Researcher: A proline lodged in a helix, just beyond a pair of glutamates, marks the site on our target, a NIPSNAP domain-containing protein from a Candidatus Rokubacteria bacterium. The binder is an antibody Fv.

Target: MGRIISIHEYDVKPGISAEQFEHALRDAEARGLLQLPGLVAHHFVKGAKGVRSGAYAAVWIYESREAWERLWGTPEHPRPPQEYPDTWKVWEEELLAPLLRDHPDRTRFTAYEELKGFGAG

Starting design: VH: QVQLQQPGAELVKPGASVKLSCKASGYTFTDYIMHWVKQRPGHGLEWIGEIYPRYGVINYNEKIQKKATLTADKSSSTAFMQLSSLTSEDSAVYYCARRNMFTGSVVWGAGTTVTVSS VL: DILLTQSPAILSVSPGERVSFSCRASQSVNGILHWYQQRTNGSPRLLIKYATQSVSGIPSRFSGSGSGTDFTLSINSVESEDIANYYCQQSYSYPKTFGSGTKLEIK

Modelled complex:
């Protein structure tokens, strides 16, 4: 089974500096808020070019579709936010929500299933 | 023990300003958002705004625009709310509150009763 | 702004009865709704977080249910110490808002 790669695009609230936002990202990592079963890697990124130039996103990499569905439910039956892991709730409600234009639940995202048998590595 | 200490009462004249304090102890002040809530008799609870001291981030209830100014002093672990151009509509109890939704620990101050009287 | 409508305004019950408090949101709050108790002359106290989750130190007779726009706080056997006002509060959308409140009276 291929991995799930989810990309969350963040629209930072006007008036929040890059330093303020990136400080909160470092704090989330230091506090262990992003350590979930089956989440094997994440990357915080900033648009270098294109329509999202200067804009932030997070790339979340899950070991399998099964692990991703245990955390978040299926696309047809998604897990309700009140049932999210406690650390993820803190991440979304205490760190992200004050810094974003809209609530994190309204963040644009797409979860991709990795195509097996491609790539160099 | 987490505590939020607020003065019990403030008597002020119409048109004046008042600066309400909320002194935090028993936790790392900068790690948590401090909320302010107004309660007038007969009107329930009204969220005024919040300040996240570590990041300097402030969010206000826009319905109460220009009435309240939130600040924080990290060195004294104290949050402040200044209320300006006071009228009788501002007579209320004002609470500060610190939430930790991870643990379910929510601590409220005892509230400051502001009375605006000519 | 998300309006939270609580009904009824006053509940009057006998000790030991089950009671339910209703909170209706003007739009979905995705379960990011909390319940508070406020006794006379007291500060609010968190009872239920995220619509359904228990809070440490709160008696097990308190429970929460609901999703979307309709939420319920229940006390399965009311005690005299439960005389208070009860408020729902949403944190899904700014500004954060409280419900109008329901007063519990005990006969």
């Amino acid at each position: 089974m291929g991995r799930i790669i989810s990309i969350h695009e963040y629209d930072v609230k006007p008036g929040i500096s890059a330093e303020q936002f990136e400080h909160a990202l470092r704090d989330a990592e230091a506090r262990g808020l992003l350590q979930l079963p089956g989440l094997v890697a994440h990357h915080f990124v900033k648009g270098a070019k294109g329509v999202r130039s200067g804009a932030y996103a997070a790339v979340w990499i899950y070991e399998s579709r099964e692990a991703w569905e245990r955390l978040w439910g299926t696309p047809e039956h998604p897990r309700p936010p009140q049932e999210y892991p406690d650390t993820w709730k803190v991440w979304e409600e205490e760190l992200l929500a004050p810094l974003l234009r809209d609530h994190p639940d309204r963040t644009r995202f797409t979860a991709y299933e990795e195509l097996k048998g491609f790539g160099a590595g | 023990q987490v505590q939020l200490q607020q003065p019990g009462a403030e008597l002020v004249k119409p048109g004046a300003s008042v600066k309400l304090s909320c002194k935090a102890s028993g936790y790392t002040f900068t790690d948590y958002i401090m909320h302010w809530v107004k309660q007038r008799p007969g009107h329930g609870l009204e969220w005024i705004g919040e300040i996240y001291p570590r990041y300097g981030v402030i969010n206000y209830n826009e319905k109460i625009q220009k009435k309240a100014t939130l600040t924080a002093d990290k060195s004294s672990s104290t949050a402040f709310m200044q209320l300006s151009s006071l009228t009788s509509e501002d007579s209320a109890v004002y609470y500060c509150a610190r939430r930790n939704m991870f643990t379910g620990s929510v601590v409220w101050g005892a509230g400051t009763t502001v009375t605006v009287s000519s | 702004d998300i309006l939270l409508t609580q009904s009824p305004a006053i509940l009057s019950v006998s000790p030991g009865e089950r009671v339910s408090f209703s909170c209706r949101a003007s739009q979905s709050v995705n379960g990011i709704l909390h319940w508070y108790q406020q006794r006379t002359n007291g500060s609010p106290r968190l009872l239920i977080k995220y619509a359904t989750q228990s809070v440490s130190g709160i008696p097990s007779r308190f429970s929460g249910s609901g999703s979307g726009t309709d939420f319920t706080l229940s006390i399965n056997s009311v005690e005299s110490e439960d005389i208070a006002n009860y408020y729902c509060q949403q944190s899904y959308s700014y500004p954060k808002t409280f419900g109008s409140g329901t007063k519990l009276e005990i006969k």

Modeller: Every structure and outcome here is a computed prediction, untested by experiment. Numbering is sequential along each chain. Binder residues carry VH or VL, and the rest, like that proline, P98, are the target's. Each candidate is compared with the baseline, the best design so far.

Researcher: What does VH I33→V + VL G31→Q + VL V55→A do? VH I33 grazes E94 and P98, VL G31 brushes Q82, and VL V55 has no consistent contact.

Modeller: This candidate is predicted to bind far worse, so the starting design stays. No reliable pose emerges, and the slight original contacts don't explain the loss.

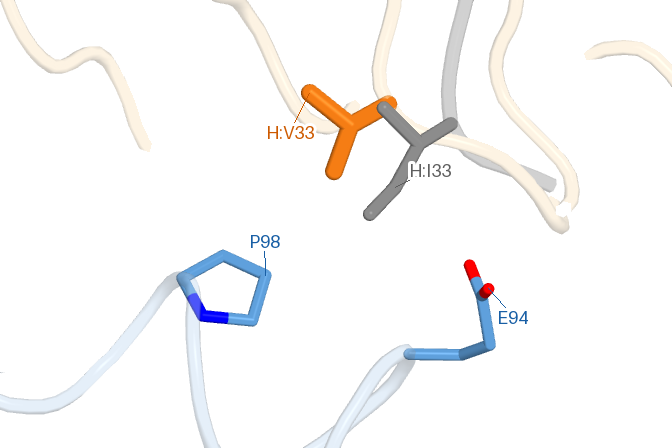
VH I33→V beside target E94 and P98, with the old side chain gray, the new one orange and target residues blue. Throughout, dashed lines are the polar contacts of just the one model drawn; the discussion ignores those that don't recur across predictions.

Researcher: And VH I33→P + VH G56→L? That glycine, in CDR-H2, just reaches Q20.

Modeller: The pair is predicted to weaken binding and is dropped. VH P33 still grazes E94 and P98, while VH L56 has no lasting contact. VH R99 gains a salt bridge to E93, but VH V57 leaves P98 and VL I32 leaves E93. Adding proline or removing glycine may disturb the loop backbones.

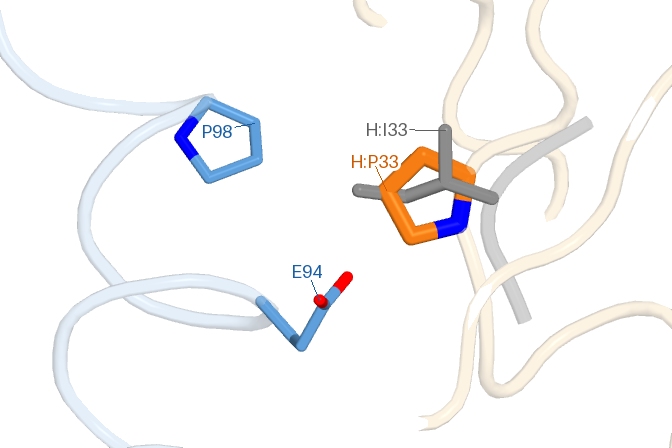
VH I33→P beside target E94 and P98.

Researcher: What about VL G31→D + VL Y50→F + VL Y92→L? VL G31 borders Q82, VL Y50 lies against Q82, K89 and E93, and VL Y92 covers H103, D105 and R106, hydrogen-bonding to the arginine.

Modeller: These changes are predicted to diminish binding greatly, so the baseline stands. There is no dependable pose to inspect. Losing the tyrosine hydroxyls could matter on so polar a surface, as could the added charge.

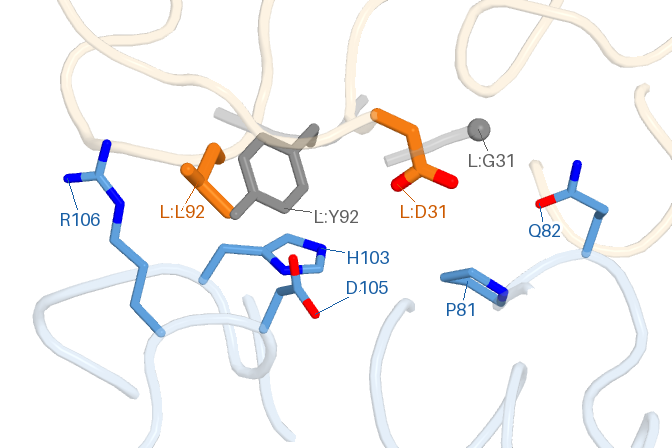
VL Y92→L and VL G31→D with target P81, Q82, H103, D105 and R106.

Researcher: How does VH R54→N + VL Y50→W fare? The arginine rests on H23 and forms a salt bridge with D27, while the tyrosine meets Q82, K89 and E93.

Modeller: Predicted binding is about the same, and neither change is kept. VH N54 hydrogen-bonds to H23, VL W50 retains Q82 and K89, and VH D31 approaches the like-charged D27. The new bond may offset some of what is lost.

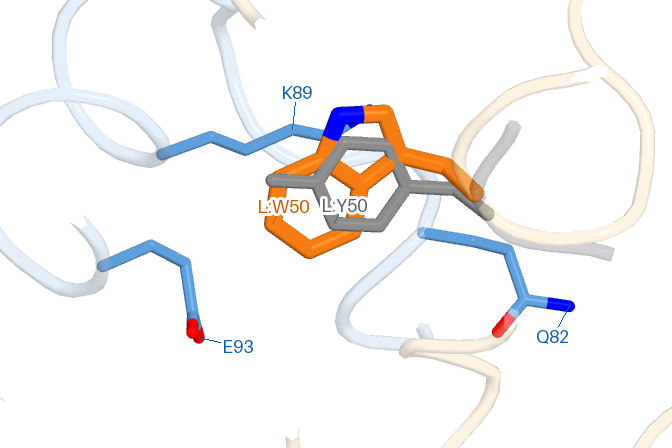
VL Y50→W with target Q82, K89 and E93.

Researcher: Take VH Y55→N + VL Y92→S. VH Y55 nestles against H23, A24, D27 and L95, with a hydrogen bond to D27 and a backbone one to Q20. VL Y92 covers H103, D105 and R106.

Modeller: It is predicted to bind far worse and is set aside. The complex can't be placed with confidence. Small polar side chains probably can't replace those broad rings, though either change could be responsible.

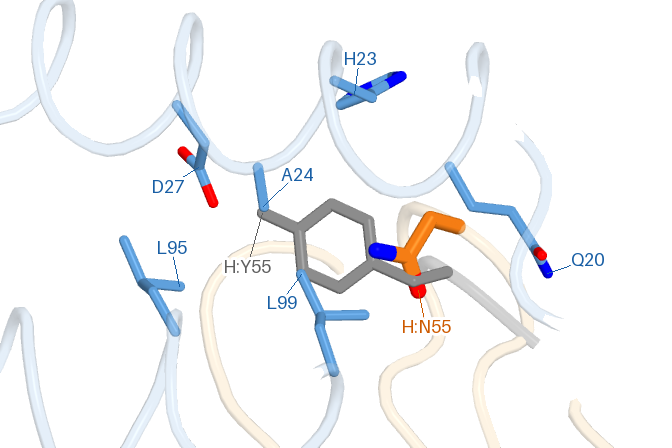
VH Y55→N with target Q20, H23, A24, D27 and L95.

Researcher: What comes of VH Y52→I + VL I32→Y? The VH tyrosine touches L95, and the VL isoleucine touches E93.

Modeller: Together they are predicted to boost binding, and they enter the baseline. VH I52 settles on P98. VL Y32, in CDR-L1, spans P81, E93, H103 and D105, hydrogen-bonding to the aspartate. VH M101 gains packing on E93 and E94, while VH V57 leaves P98 and VL Y92 loses its bond to R106. The new ring's reach and a nonpolar partner for the proline may both help.

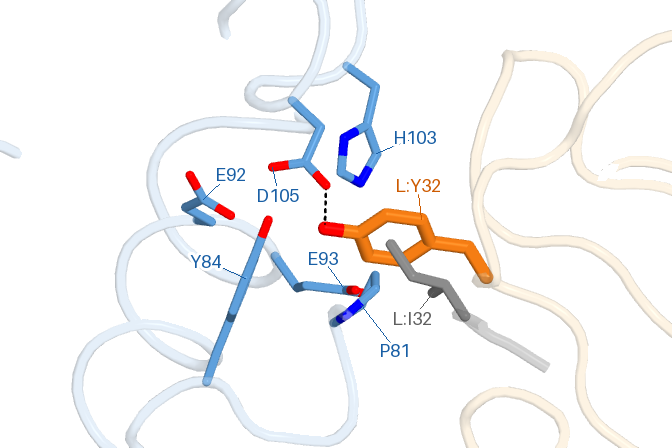
VL I32→Y with target P81, E93, H103 and D105.

Researcher: And VH R54→N + VL Y94→F? The arginine still meets H23 and D27, and VL Y94 leans on P98.

Modeller: Binding is predicted to hold level, so the baseline stays. VH N54 only skims H23 and D27, VL F94 grazes A97, and VH I33 closes on P98. Both candidates with this asparagine come out even, suggesting the D27 salt bridge is dispensable.

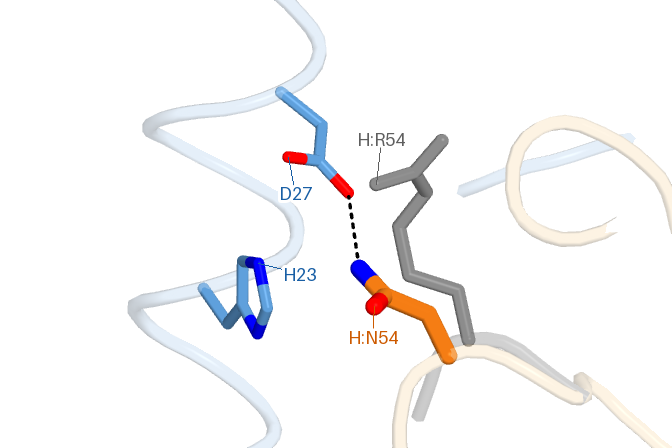
VH R54→N with target H23 and D27.

Researcher: In CDR-H3, what about VH N100→S + VH T103→R? The asparagine hardly reaches E94, and the threonine has no regular partner.

Modeller: This pair is predicted to strengthen binding and is carried forward. VH S100 hydrogen-bonds to E94, and VH R103 forms a salt bridge with it while lying on V90. VH F102 gains K89 and VL Y92 regains its R106 bond. Polar pairing with E94 plausibly outweighs the arginine's nearness to positive R31 and some lost packing by VH Y55 and VH M101.

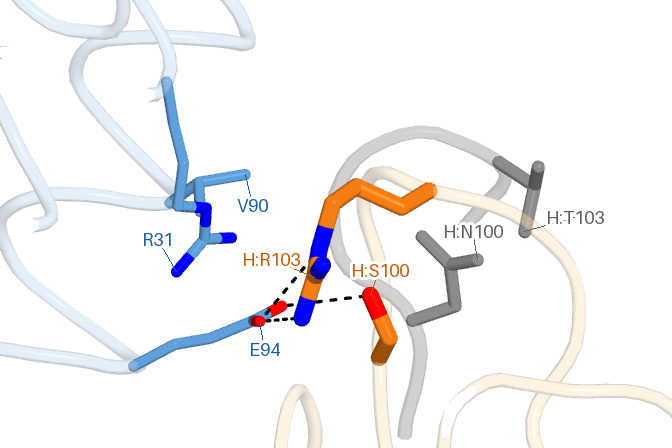
VH T103→R and VH N100→S with target R31, V90 and E94.

Researcher: Consider VH Y55→W + VH S100→T + VL S93→Y. The tyrosine lines the helix from Q20 to D27, VH S100 bonds to E94, and VL S93 has no stable contact.

Modeller: It is predicted to bind about as well, and isn't adopted. VH W55 keeps the Q20 and D27 bonds and reaches L95 and L99, VH T100 still bonds to E94, and VL Y93 meets R106. However, VH F102 leaves K89 and VH R103 leaves V90, so gains and losses may cancel.

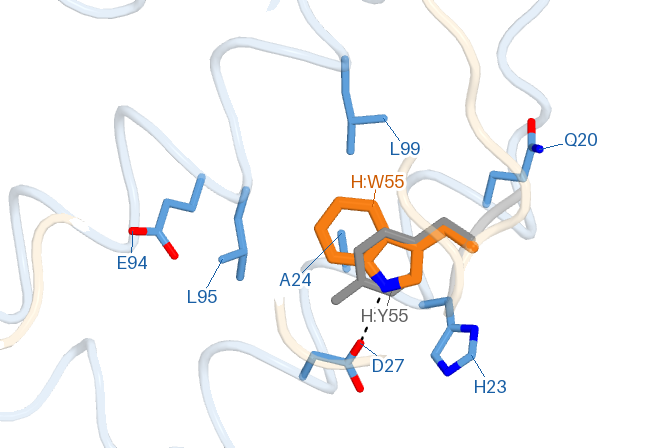
VH Y55→W with target Q20, H23, A24, D27, L95 and L99.

Researcher: What of VH R54→K + VH F102→A + VL G31→T? The arginine contacts H23 and D27, the phenylalanine covers K89, V90 and E93, and the glycine brushes Q82.

Modeller: This candidate is predicted to bind better and becomes the baseline. VH K54 keeps the D27 salt bridge, though near R31, and VH A102 still touches K89 and V90. VL T31 presses against Q82 and hydrogen-bonds to it, with VL Q53 also closing in. That fit may compensate for the bonds lost from VL Y32 to D105 and VL Y92 to R106, but no single change can take the credit.

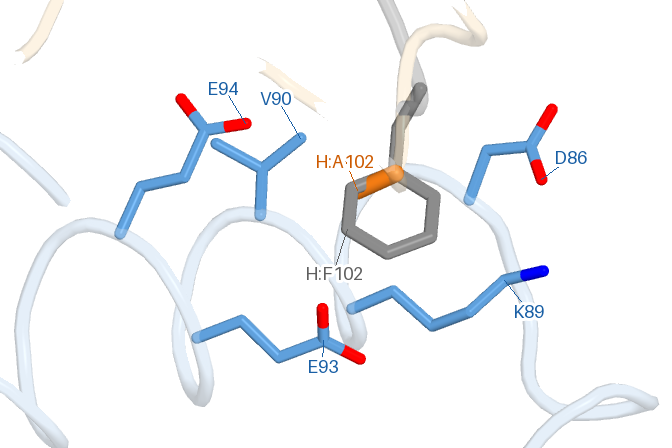
VH F102→A with target D86, K89, V90, E93 and E94.

Researcher: How about VH I33→T + VH S100→R + VL T52→A? The isoleucine now rests on E94, the serine bonds to it, and the threonine skims Q82.

Modeller: They are predicted to diminish binding and are discarded. VH T33 and VH R100 scarcely reach E94, VL A52 has no steady partner, and VH R103 shifts from V90 toward D86. Arginine may be too long to bond where serine and threonine can.

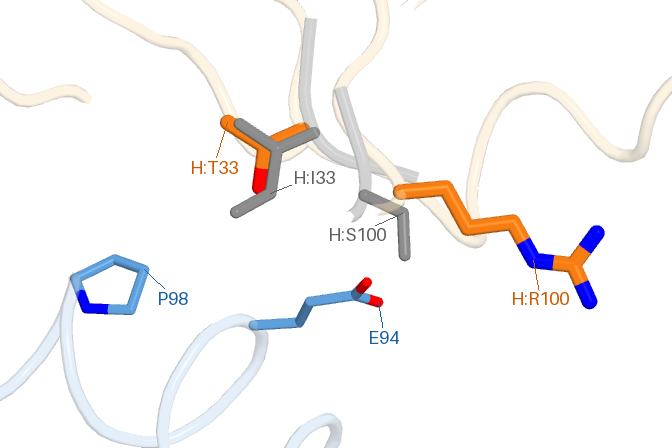
VH I33→T and VH S100→R with target E94 and P98.

Researcher: And VH G56→S + VH N59→D? The glycine's backbone now hydrogen-bonds to Q20, and the asparagine bonds to K13 and the backbone of P98.

Modeller: The pair is predicted to weaken binding, leaving the baseline in place. VH S56 keeps the Q20 bond. VH D59 forms a salt bridge with K13 but loses P98, probably because aspartate can't donate a hydrogen bond to a carbonyl. Replacing glycine may also cost something.

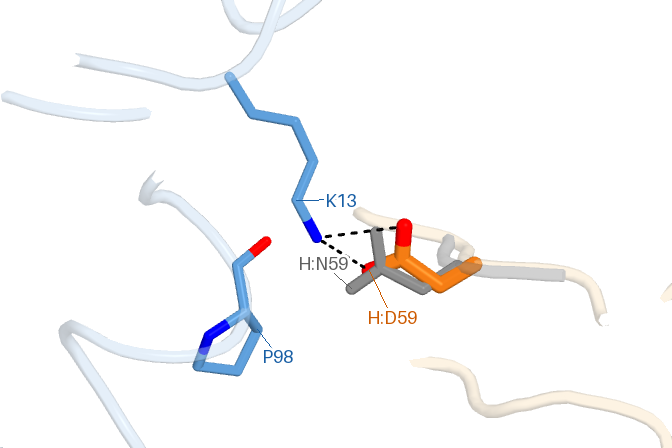
VH N59→D with target K13 and P98.

Researcher: What happens with VH E50→F + VH N59→F? The glutamate grazes P98, and the asparagine links K13 and P98.

Modeller: It is predicted to bind far worse and isn't kept. VH F50 and VH I33 lie on P98, and VH F59 on K13, but the asparagine's hydrogen bonds vanish, as does one from VL Y50 to E93. Nonpolar bulk seems a poor substitute for them.

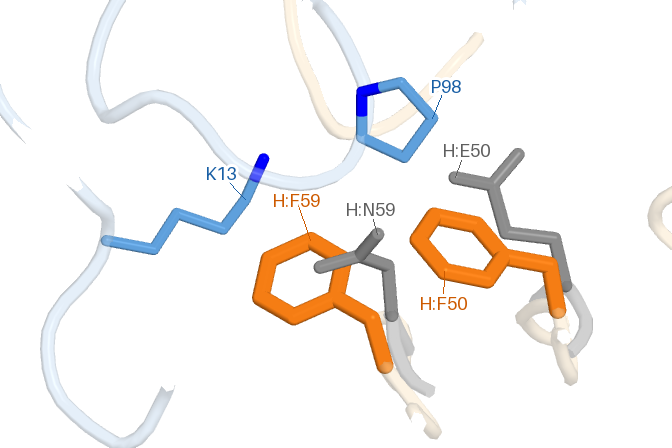
VH N59→F and VH E50→F with target K13 and P98.

Researcher: And VH E50→A + VL N30→D? That glutamate sits at the edge of P98, and VL N30 hydrogen-bonds to D105.

Modeller: These changes are predicted to diminish binding, so the baseline holds. VH A50 falls out of contact, and VL D30 touches P81 but sits close to D105. VL Y92 trades D105 packing for an R106 bond. Repulsion between the aspartates is a likely cause, although removing VH E50 may contribute.

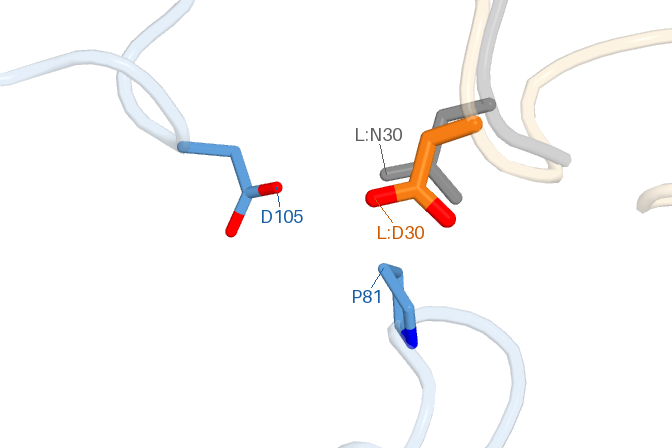
VL N30→D with target P81 and D105.

Researcher: Which design is best overall?

Modeller: The one carrying VH Y52→I + VH R54→K + VH N100→S + VH F102→A + VH T103→R + VL G31→T + VL I32→Y. It is predicted to bind far better than the start, with a confidently modelled interface.

Final design: VH: QVQLQQPGAELVKPGASVKLSCKASGYTFTDYIMHWVKQRPGHGLEWIGEIIPKYGVINYNEKIQKKATLTADKSSSTAFMQLSSLTSEDSAVYYCARRSMARGSVVWGAGTTVTVSS VL: DILLTQSPAILSVSPGERVSFSCRASQSVNTYLHWYQQRTNGSPRLLIKYATQSVSGIPSRFSGSGSGTDFTLSINSVESEDIANYYCQQSYSYPKTFGSGTKLEIK

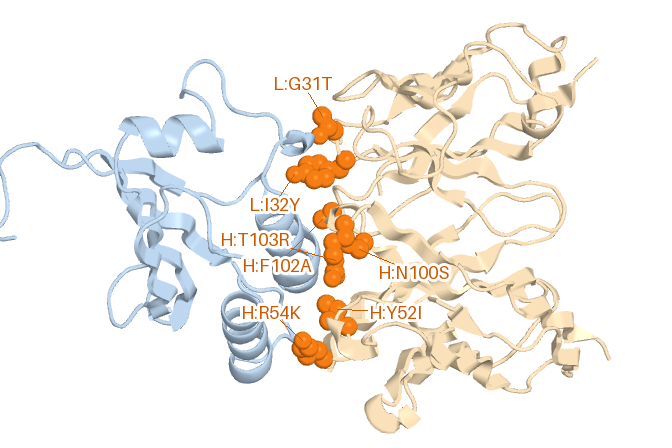
The final complex, with the target pale blue, the binder pale orange and side chains that differ from the start as orange spheres.

Researcher: So what does this target want from a binder?

Modeller: The predictions favor aromatic rings that can also hydrogen-bond: VH Y55 by H23 and D27, VL Y32 and VL Y50 around E93, and VL Y92 along H103 to R106. They favor aliphatic VH I52 on P98, and small polar VH S100 with positive VH R103 at E94. Neutral hydrogen-bonding side chains suit VH N59 at K13 and P98, VL N30 at D105 and VL T31 at Q82. VH positions 54 and 102 look more tolerant.

Because the changes come in groups, the cautions are inferences. Avoid shrinking VH Y55 or VL Y92, replacing VH I33, VH E50 or VH G56, lengthening VH S100 to arginine, removing the amide of VH N59, or placing negative charge beside D105.